Substitutions in a minibinder against a putative glucose-6-phosphate 1-epimerase

Our target is a putative glucose-6-phosphate 1-epimerase from Planctomycetota.

Target sequence: MIGRSSHFFLASFMQSILDQLALKFSLPGLRFELGRGRLVKAVVETDLAEGEIYLYGAHLTHFQPAGEAGVLWMSDESVFEVGKPIRGGVPICFPWFGPHPTDPAAPLHGDARIRHWDLEAAEIDGDGVVILTLATSIDDFTLTYQVTFGRSLAILFRVELSKHANGSVSFEEALHTYCSVQDIQQALIEGLESASYADKVDGMKRKPATDESIHFTGECDRIYFTAAADCILHDTAMRRSIKIRKSNSQCTVVWNPWIDKSVAMRDFGDDEWQSMVCIETANVAPHSIELKPGGSHVMTAEISVVS

Starting binder sequence: MTLKEIKEKAKKASNKSEILEVMKEFADYLKENGFDSSILESEYVQEFSFDDLSHGLKSTIDEVEEFEEEEEQ

Folding the sequences together gives this model.
Amino acid sequence: MIGRSSHFFLASFMQSILDQLALKFSLPGLRFELGRGRLVKAVVETDLAEGEIYLYGAHLTHFQPAGEAGVLWMSDESVFEVGKPIRGGVPICFPWFGPHPTDPAAPLHGDARIRHWDLEAAEIDGDGVVILTLATSIDDFTLTYQVTFGRSLAILFRVELSKHANGSVSFEEALHTYCSVQDIQQALIEGLESASYADKVDGMKRKPATDESIHFTGECDRIYFTAAADCILHDTAMRRSIKIRKSNSQCTVVWNPWIDKSVAMRDFGDDEWQSMVCIETANVAPHSIELKPGGSHVMTAEISVVS
Amino acid sequence: MTLKEIKEKAKKASNKSEILEVMKEFADYLKENGFDSSILESEYVQEFSFDDLSHGLKSTIDEVEEFEEEEEQ
């Protein structure tokens, strides 16, 4: 007997929240559901695209332009729990990238991806493009995340430092995009040939530009130092390409965990490395961003299927 | 605190700090009256906006009120 049980009132409470979101943000092609882990997600379904974003972490988990396979990759083993990061999609790393510089107990990649974000605005334009604006605050920063679900996925990440802050503050940021590929061993990445990089697999050693496209024969974890706008992932096995166009970003990170790292990660299936690669839009040390009180910074990424 | 008093406080709450306080009072009521209070104590749930929490809280208070009235008959 479950008459006074919380599972009855939990469902009713959450349904009221979903109903309020739907009432406030009533657009064709937009709805709200409890997704995995009973976390609230916005679901976009239009003639142009399908997409999903969780309010937890402002976490994009799905983008599928009409006529194409999905672009973003998700781990089947991903955990959807408060306090833990979702594995896949586009996690937001902020205000630090990788381990915290001084606190070994702090989470990897900052707090933004393990925090609730509010949906502040939802719009649809005359072409049927859905635009969602999410916001949260961390310390003295206000964060705004605008996502456009059209024939491409456009992301705008704005960081503002309070005018009442006690001086300038630096931060790192990354849009940790997981791209889906059919077979990583047949994939190539173009657009980074002229950039030097830090090689995390080799002790963070700085290495010169290779003048070659990237292909994968093992674990890759590289921070490429470049503001070049375009990076193209050629999914040879699927016969398509994914283009990431960025702005106001000095770093592109390329990551595939390969066999050993995949086995070591509990939220990542042992064989899943074969079907993904991260191409991340970032500003990380030594290219962190410094803001004065009242200052702001905008980093963008646009993800599209090309040829 | 009685359920009617909690219901009136929920109606008067006008910001997140006030609605979170009513949620705490309602959780205490639920515990004292043999209901599970876990939804109101959830860190995930408490992060939602004032408007969302206000609607969820008021709806749940009404359902508990109706449940208790039916038990008394």

Every structure and every change in binding described here is a computed prediction, not a measurement.

Round 1. We begin with V64P. According to the prediction, this variant binds the target less well than its parent, the starting design. Val64 sits in the binder's fifth helix and rests against the target's Phe9. With proline there, the binder cannot be placed on the target with confidence, so we have no new contacts to read. Proline lacks the backbone NH that a helix uses for hydrogen bonding, and it may distort the stretch that faces Phe9. We keep the valine.

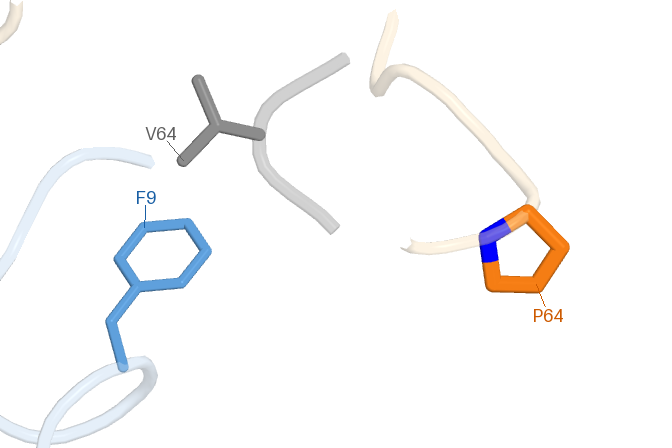
V64P laid onto the parent's pose beside target Phe9, with the old side chain in gray, the new one in orange and the target in blue. Here and below, any dashes link polar atoms that lie close in one sampled model; only those that persist from model to model count as bonds in the text.

Round 2. D52L is compared with the parent, and its predicted binding is far better. Asp52, also in the fifth helix, lies against the target's Ile17, which puts a charge next to a hydrocarbon side chain. Leucine keeps that contact and reaches along the target helix to Gln20 and Leu21. The likely benefit is a nonpolar side chain covering a largely nonpolar patch. Among the shifts elsewhere, binder Glu68 gains a salt bridge to target Arg4, while binder Glu47 loses its hydrogen bond to the backbone of target His116. This variant becomes the parent.

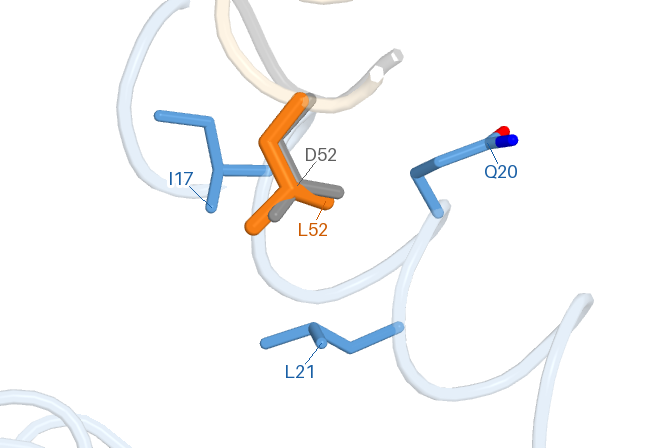
D52L with target residues Ile17, Gln20 and Leu21.

Round 3. With H55F, the modelled complex holds together less tightly than the parent's. The binder's His55, a turn further along the same helix, both touches target Gln20 and hydrogen bonds to it. Phenylalanine lies against Gln20 and the target's Ser16, but its ring cannot make that bond. The loss may be what costs it in this parent, even though binder Ser59 picks up a hydrogen bond to Ser16. The parent stays.

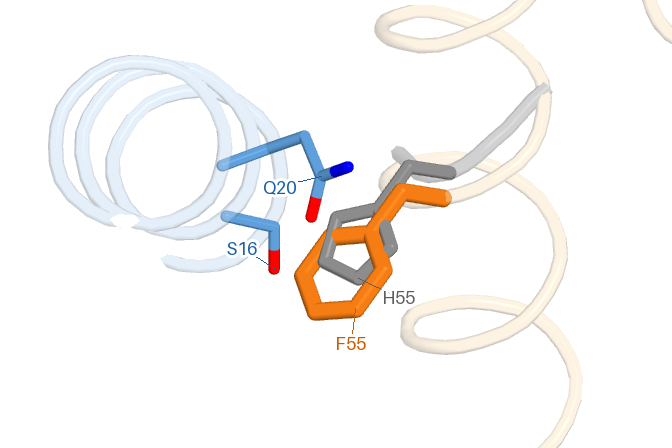
H55F with target residues Ser16 and Gln20.

Round 4. The computed effect of F35Y is to reduce engagement with the target. Phe35, in a binder loop, nestles against the target's Arg4 and Phe9. Tyrosine adds only a hydroxyl, yet the ring now meets Ser6 and Phe9. Binder Asp36 also loses its backbone hydrogen bond with Arg4, and binder Phe67 comes away from target Ile2 and Gly3. Perhaps the hydroxyl unsettles the fit around the target's N-terminus by more than new packing from binder Leu57 and Thr60 can repay. Phe35 remains.

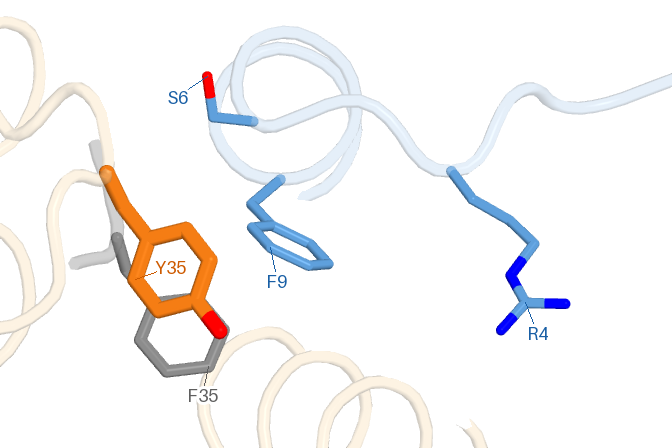
F35Y with target residues Arg4, Ser6 and Phe9.

Round 5. For H55L, the predicted verdict is that binding worsens. Leucine still touches target Gln20 but gives up histidine's hydrogen bond, and binder Phe48 loses contact with target Met14. Both nonpolar replacements have now fallen short, which suggests that the polar contact is useful in this particular parent. We carry on with histidine.

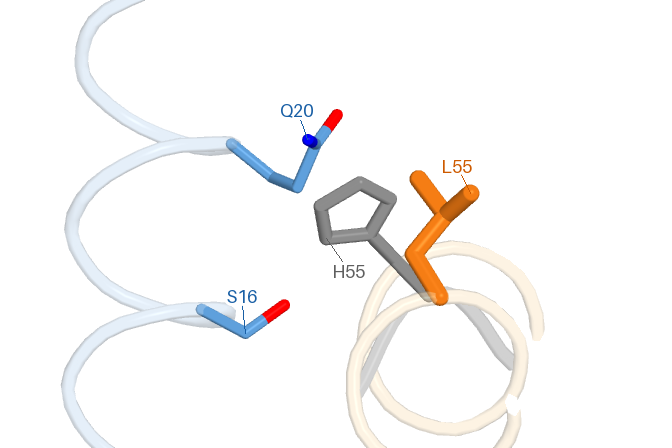
H55L with target residues Ser16 and Gln20.

Round 6. Under G56A, the interface is expected to become stronger. Gly56, in the binder's fifth helix, only grazes the target's Phe13 and Ser16. Alanine's methyl group settles against Phe13 and Ile17, and binder Leu53 comes into contact with Phe13 too. The methyl plausibly fills a small hollow, and alanine also favors a helix more than glycine does. Some contacts go, including the salt bridge from binder Glu68 to target Arg4. Our new parent carries D52L+G56A.

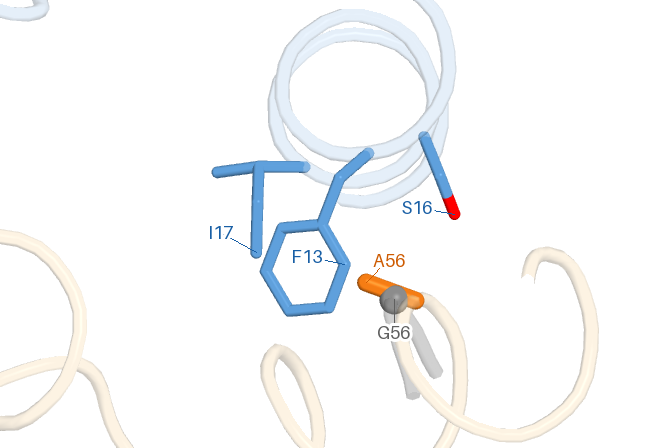
G56A with target residues Phe13, Ser16 and Ile17.

Round 7. Next is L52F+A56M+E63L, which by the prediction binds far worse than the parent. All three positions are in the fifth helix. In the parent, Leu52 and Ala56 fit around target Ile17, while Glu63 touches target Phe9 and hydrogen bonds to target Ser12. The variant has no reliable placement on the target. Larger side chains at 52 and 56 could crowd the helices apart, but we cannot assign the loss to any one substitution. None is kept.

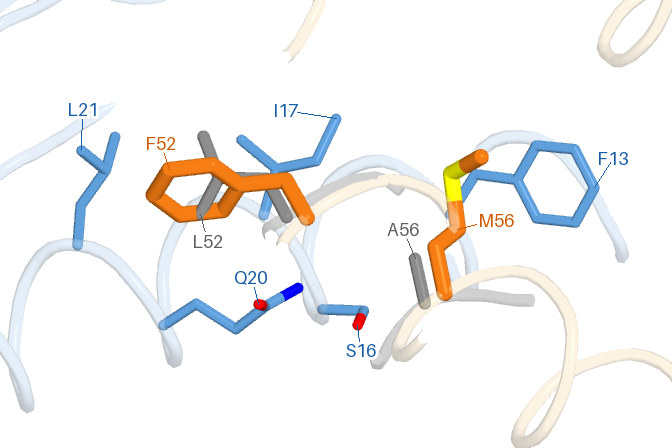
L52F+A56M with target residues Phe13, Ser16, Ile17, Gln20 and Leu21.

Round 8. When D36P is set against the parent, its computed binding is about equivalent. Asp36, in a binder loop, shares a backbone-to-backbone hydrogen bond with target Arg4. Proline drops that bond and leans on target Ser5 instead. The exchange may be roughly even, or the bond may matter little. Notice that this loop position tolerates a proline where helical position 64 did not. With nothing gained, Asp36 stays.

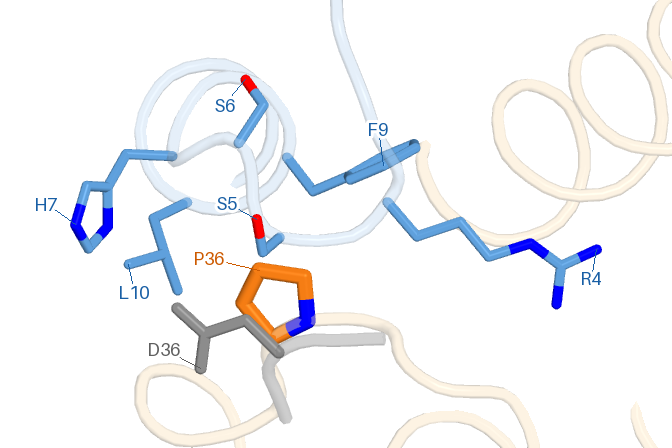
D36P with target residues Arg4, Ser5, Ser6, His7, Phe9 and Leu10.

Round 9. The complex with F35G+F48I+S59Y is predicted to be far less tight than the parent's. In the parent, Phe35 covers target Arg4 and Phe9, and Phe48, in another loop, sits among target Ile17, Val40 and His116. Binder Ser59 hardly reaches target Ser16. No trustworthy arrangement emerges for the variant. Removing both aromatic rings is a plausible cause, although the bulky new tyrosine could contribute as well. The parent is unchanged.

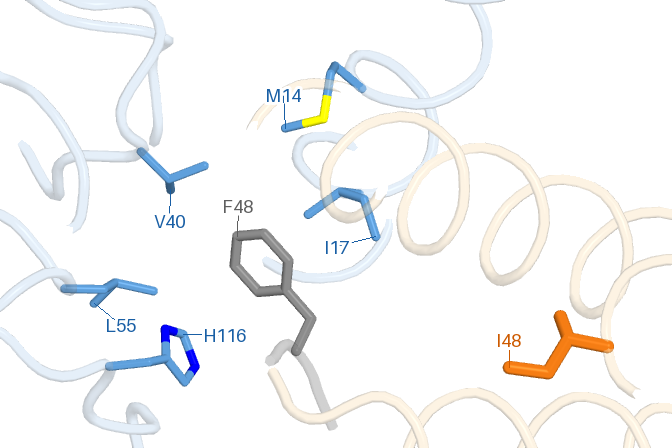
F48I laid onto the parent's pose, with target residues Met14, Ile17, Val40, Leu55 and His116.

Round 10. H55F returns, now beside Ala56, and its modelled engagement with the target is comparable to the parent's. As before, phenylalanine trades the hydrogen bond to target Gln20 for packing against Ser16 and Gln20. This time binder Asp51 also forms a salt bridge with target Lys24, and binder Phe48 regains target Met14, which may offset the lost bond. So the same substitution can fare differently when a neighbor changes. It is not adopted in this round.

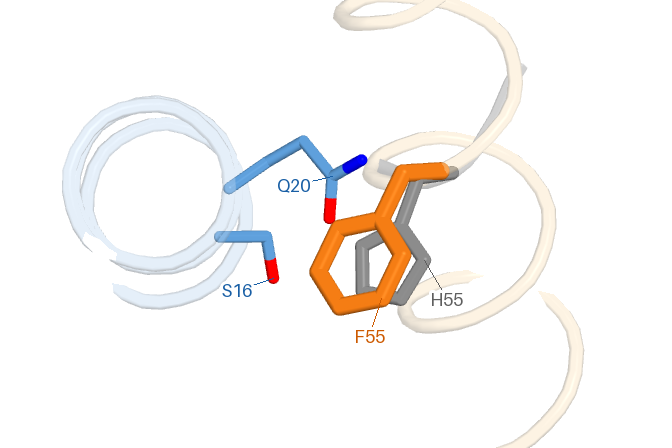
H55F beside the target's Ser16 and Gln20.

Round 11. For H55F+S59K+E63L, the verdict on predicted binding is an improvement. Phe55 again lies on target Ser16 and Gln20, and the bridge from binder Asp51 to target Lys24 appears again. Lys59, like the serine before it, only brushes Ser16. Leu63 gives up glutamate's hydrogen bond to target Ser12 but offers target Phe9 a nonpolar partner. Binder Asp36 loses its backbone bond with target Arg4. Since H55F alone made little difference, the gain presumably involves one or both of the other substitutions, but we cannot separate them. All three pass into the new parent.

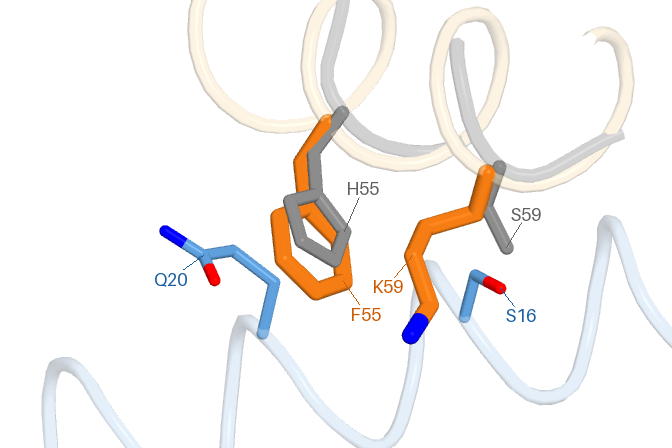
H55F+S59K with target residues Ser16 and Gln20.

Round 12. Under I39Y+F48N+L57W, the computed interface becomes far weaker. Ile39, in the binder's third helix, lies against the target's Leu10, Phe13 and Met14. Binder Phe48 meets target Met14, Ile17, Val40 and His116, and binder Leu57 just skims Phe13. Where the variant would sit is uncertain. Asparagine puts a small polar group in a mostly nonpolar site, and the new rings may be too large, so any of these could be responsible. We stay with the parent.

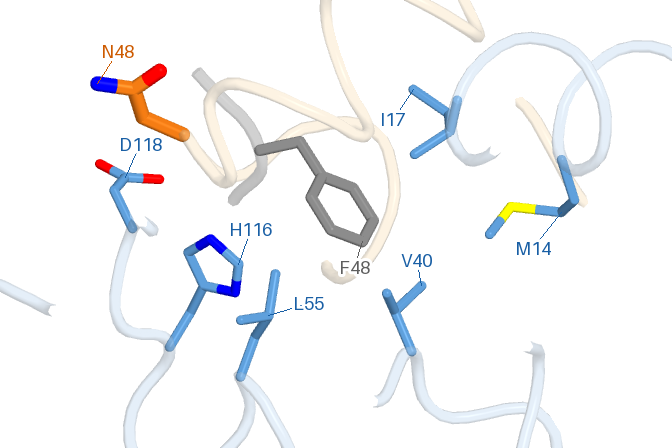
F48N laid onto the parent's pose, with target residues Met14, Ile17, Val40, Leu55, His116 and Asp118.

Round 13. V45I+L52M+L63M is predicted to bind the target far worse than the parent. In the binder's fourth helix, Ile45 keeps valine's contact with target Phe13 and adds Met14. Met63 spreads from target Phe9 to Phe8 and Ser12, while Met52 holds target Gln20 and Leu21 but loses Ile17. That loss may matter, as may the cost of ordering flexible methionines, but the contacts do not readily explain so large a drop. These substitutions are left behind.

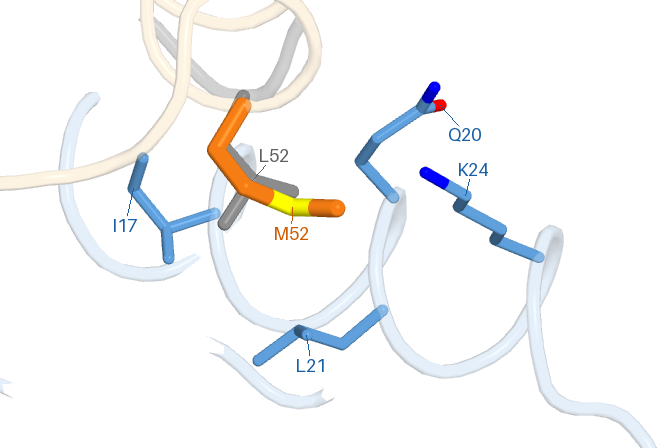
L52M with target residues Ile17, Gln20, Leu21 and Lys24.

Round 14. Weighed against the parent, D36Y+F48M+L63R is judged far worse in modelled binding. Tyr36 keeps the parent's backbone hydrogen bond to target Ser6 but loses contact with Leu10. Met48 still reaches target Ile17 and His116, but no longer Met14 or Val40. Arg63 stays on target Phe9, bringing a charge where leucine had none. New contacts elsewhere, such as a backbone hydrogen bond from binder Ser49 to target Asp118, do not make up the difference. Poorer filling at 48 is a reasonable suspect, though it is not tested alone. The parent stands.

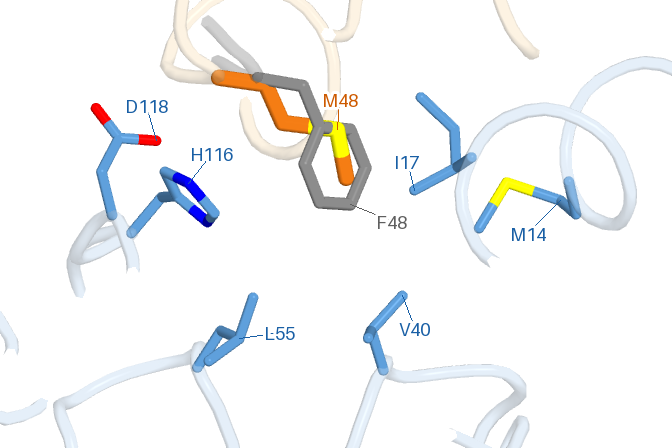
F48M with target residues Met14, Ile17, Val40, Leu55, His116 and Asp118.

The best design overall is the one from round 11, carrying D52L+H55F+G56A+S59K+E63L. It is predicted to bind far better than the starting design, and its interface is modelled with confidence.

Final binder sequence: MTLKEIKEKAKKASNKSEILEVMKEFADYLKENGFDSSILESEYVQEFSFDLLSFALKKTIDLVEEFEEEEEQ

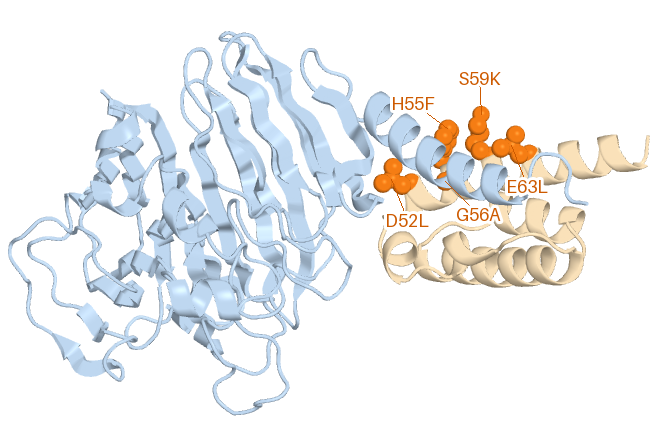
The whole final complex, with the target in pale blue, the binder in pale orange and the side chains that differ from the start as orange spheres.

So what does this target want? The predictions favor a binder that covers the nonpolar face of its N-terminal helix, from Phe9 through Phe13 and Ile17 to Leu21. The clearest evidence is for leucine at binder position 52 and alanine at 56, each of which helps as a single substitution. Around them, binder Ile39, Leu40, Val45 and Leu53 gather on target Phe13, while binder Phe35, Leu63, Val64 and Phe67 surround target Phe9. The binder's aromatic Tyr44 and Phe48 extend the interface to the target strand at Val40. At the more polar edge, binder Asp51 pairs with target Lys24, and position 55 takes histidine or, with Ala56 beside it, phenylalanine.

The predictions disfavor proline at binder position 64, tyrosine at 35, and leucine or phenylalanine at 55 when glycine is next door. More tentatively, because these substitutions come only in groups, they argue against replacing Phe48 or putting larger or longer side chains at 39, 52 and 56. Above all, they favor nonpolar side chains sized to fit closely along the target helix.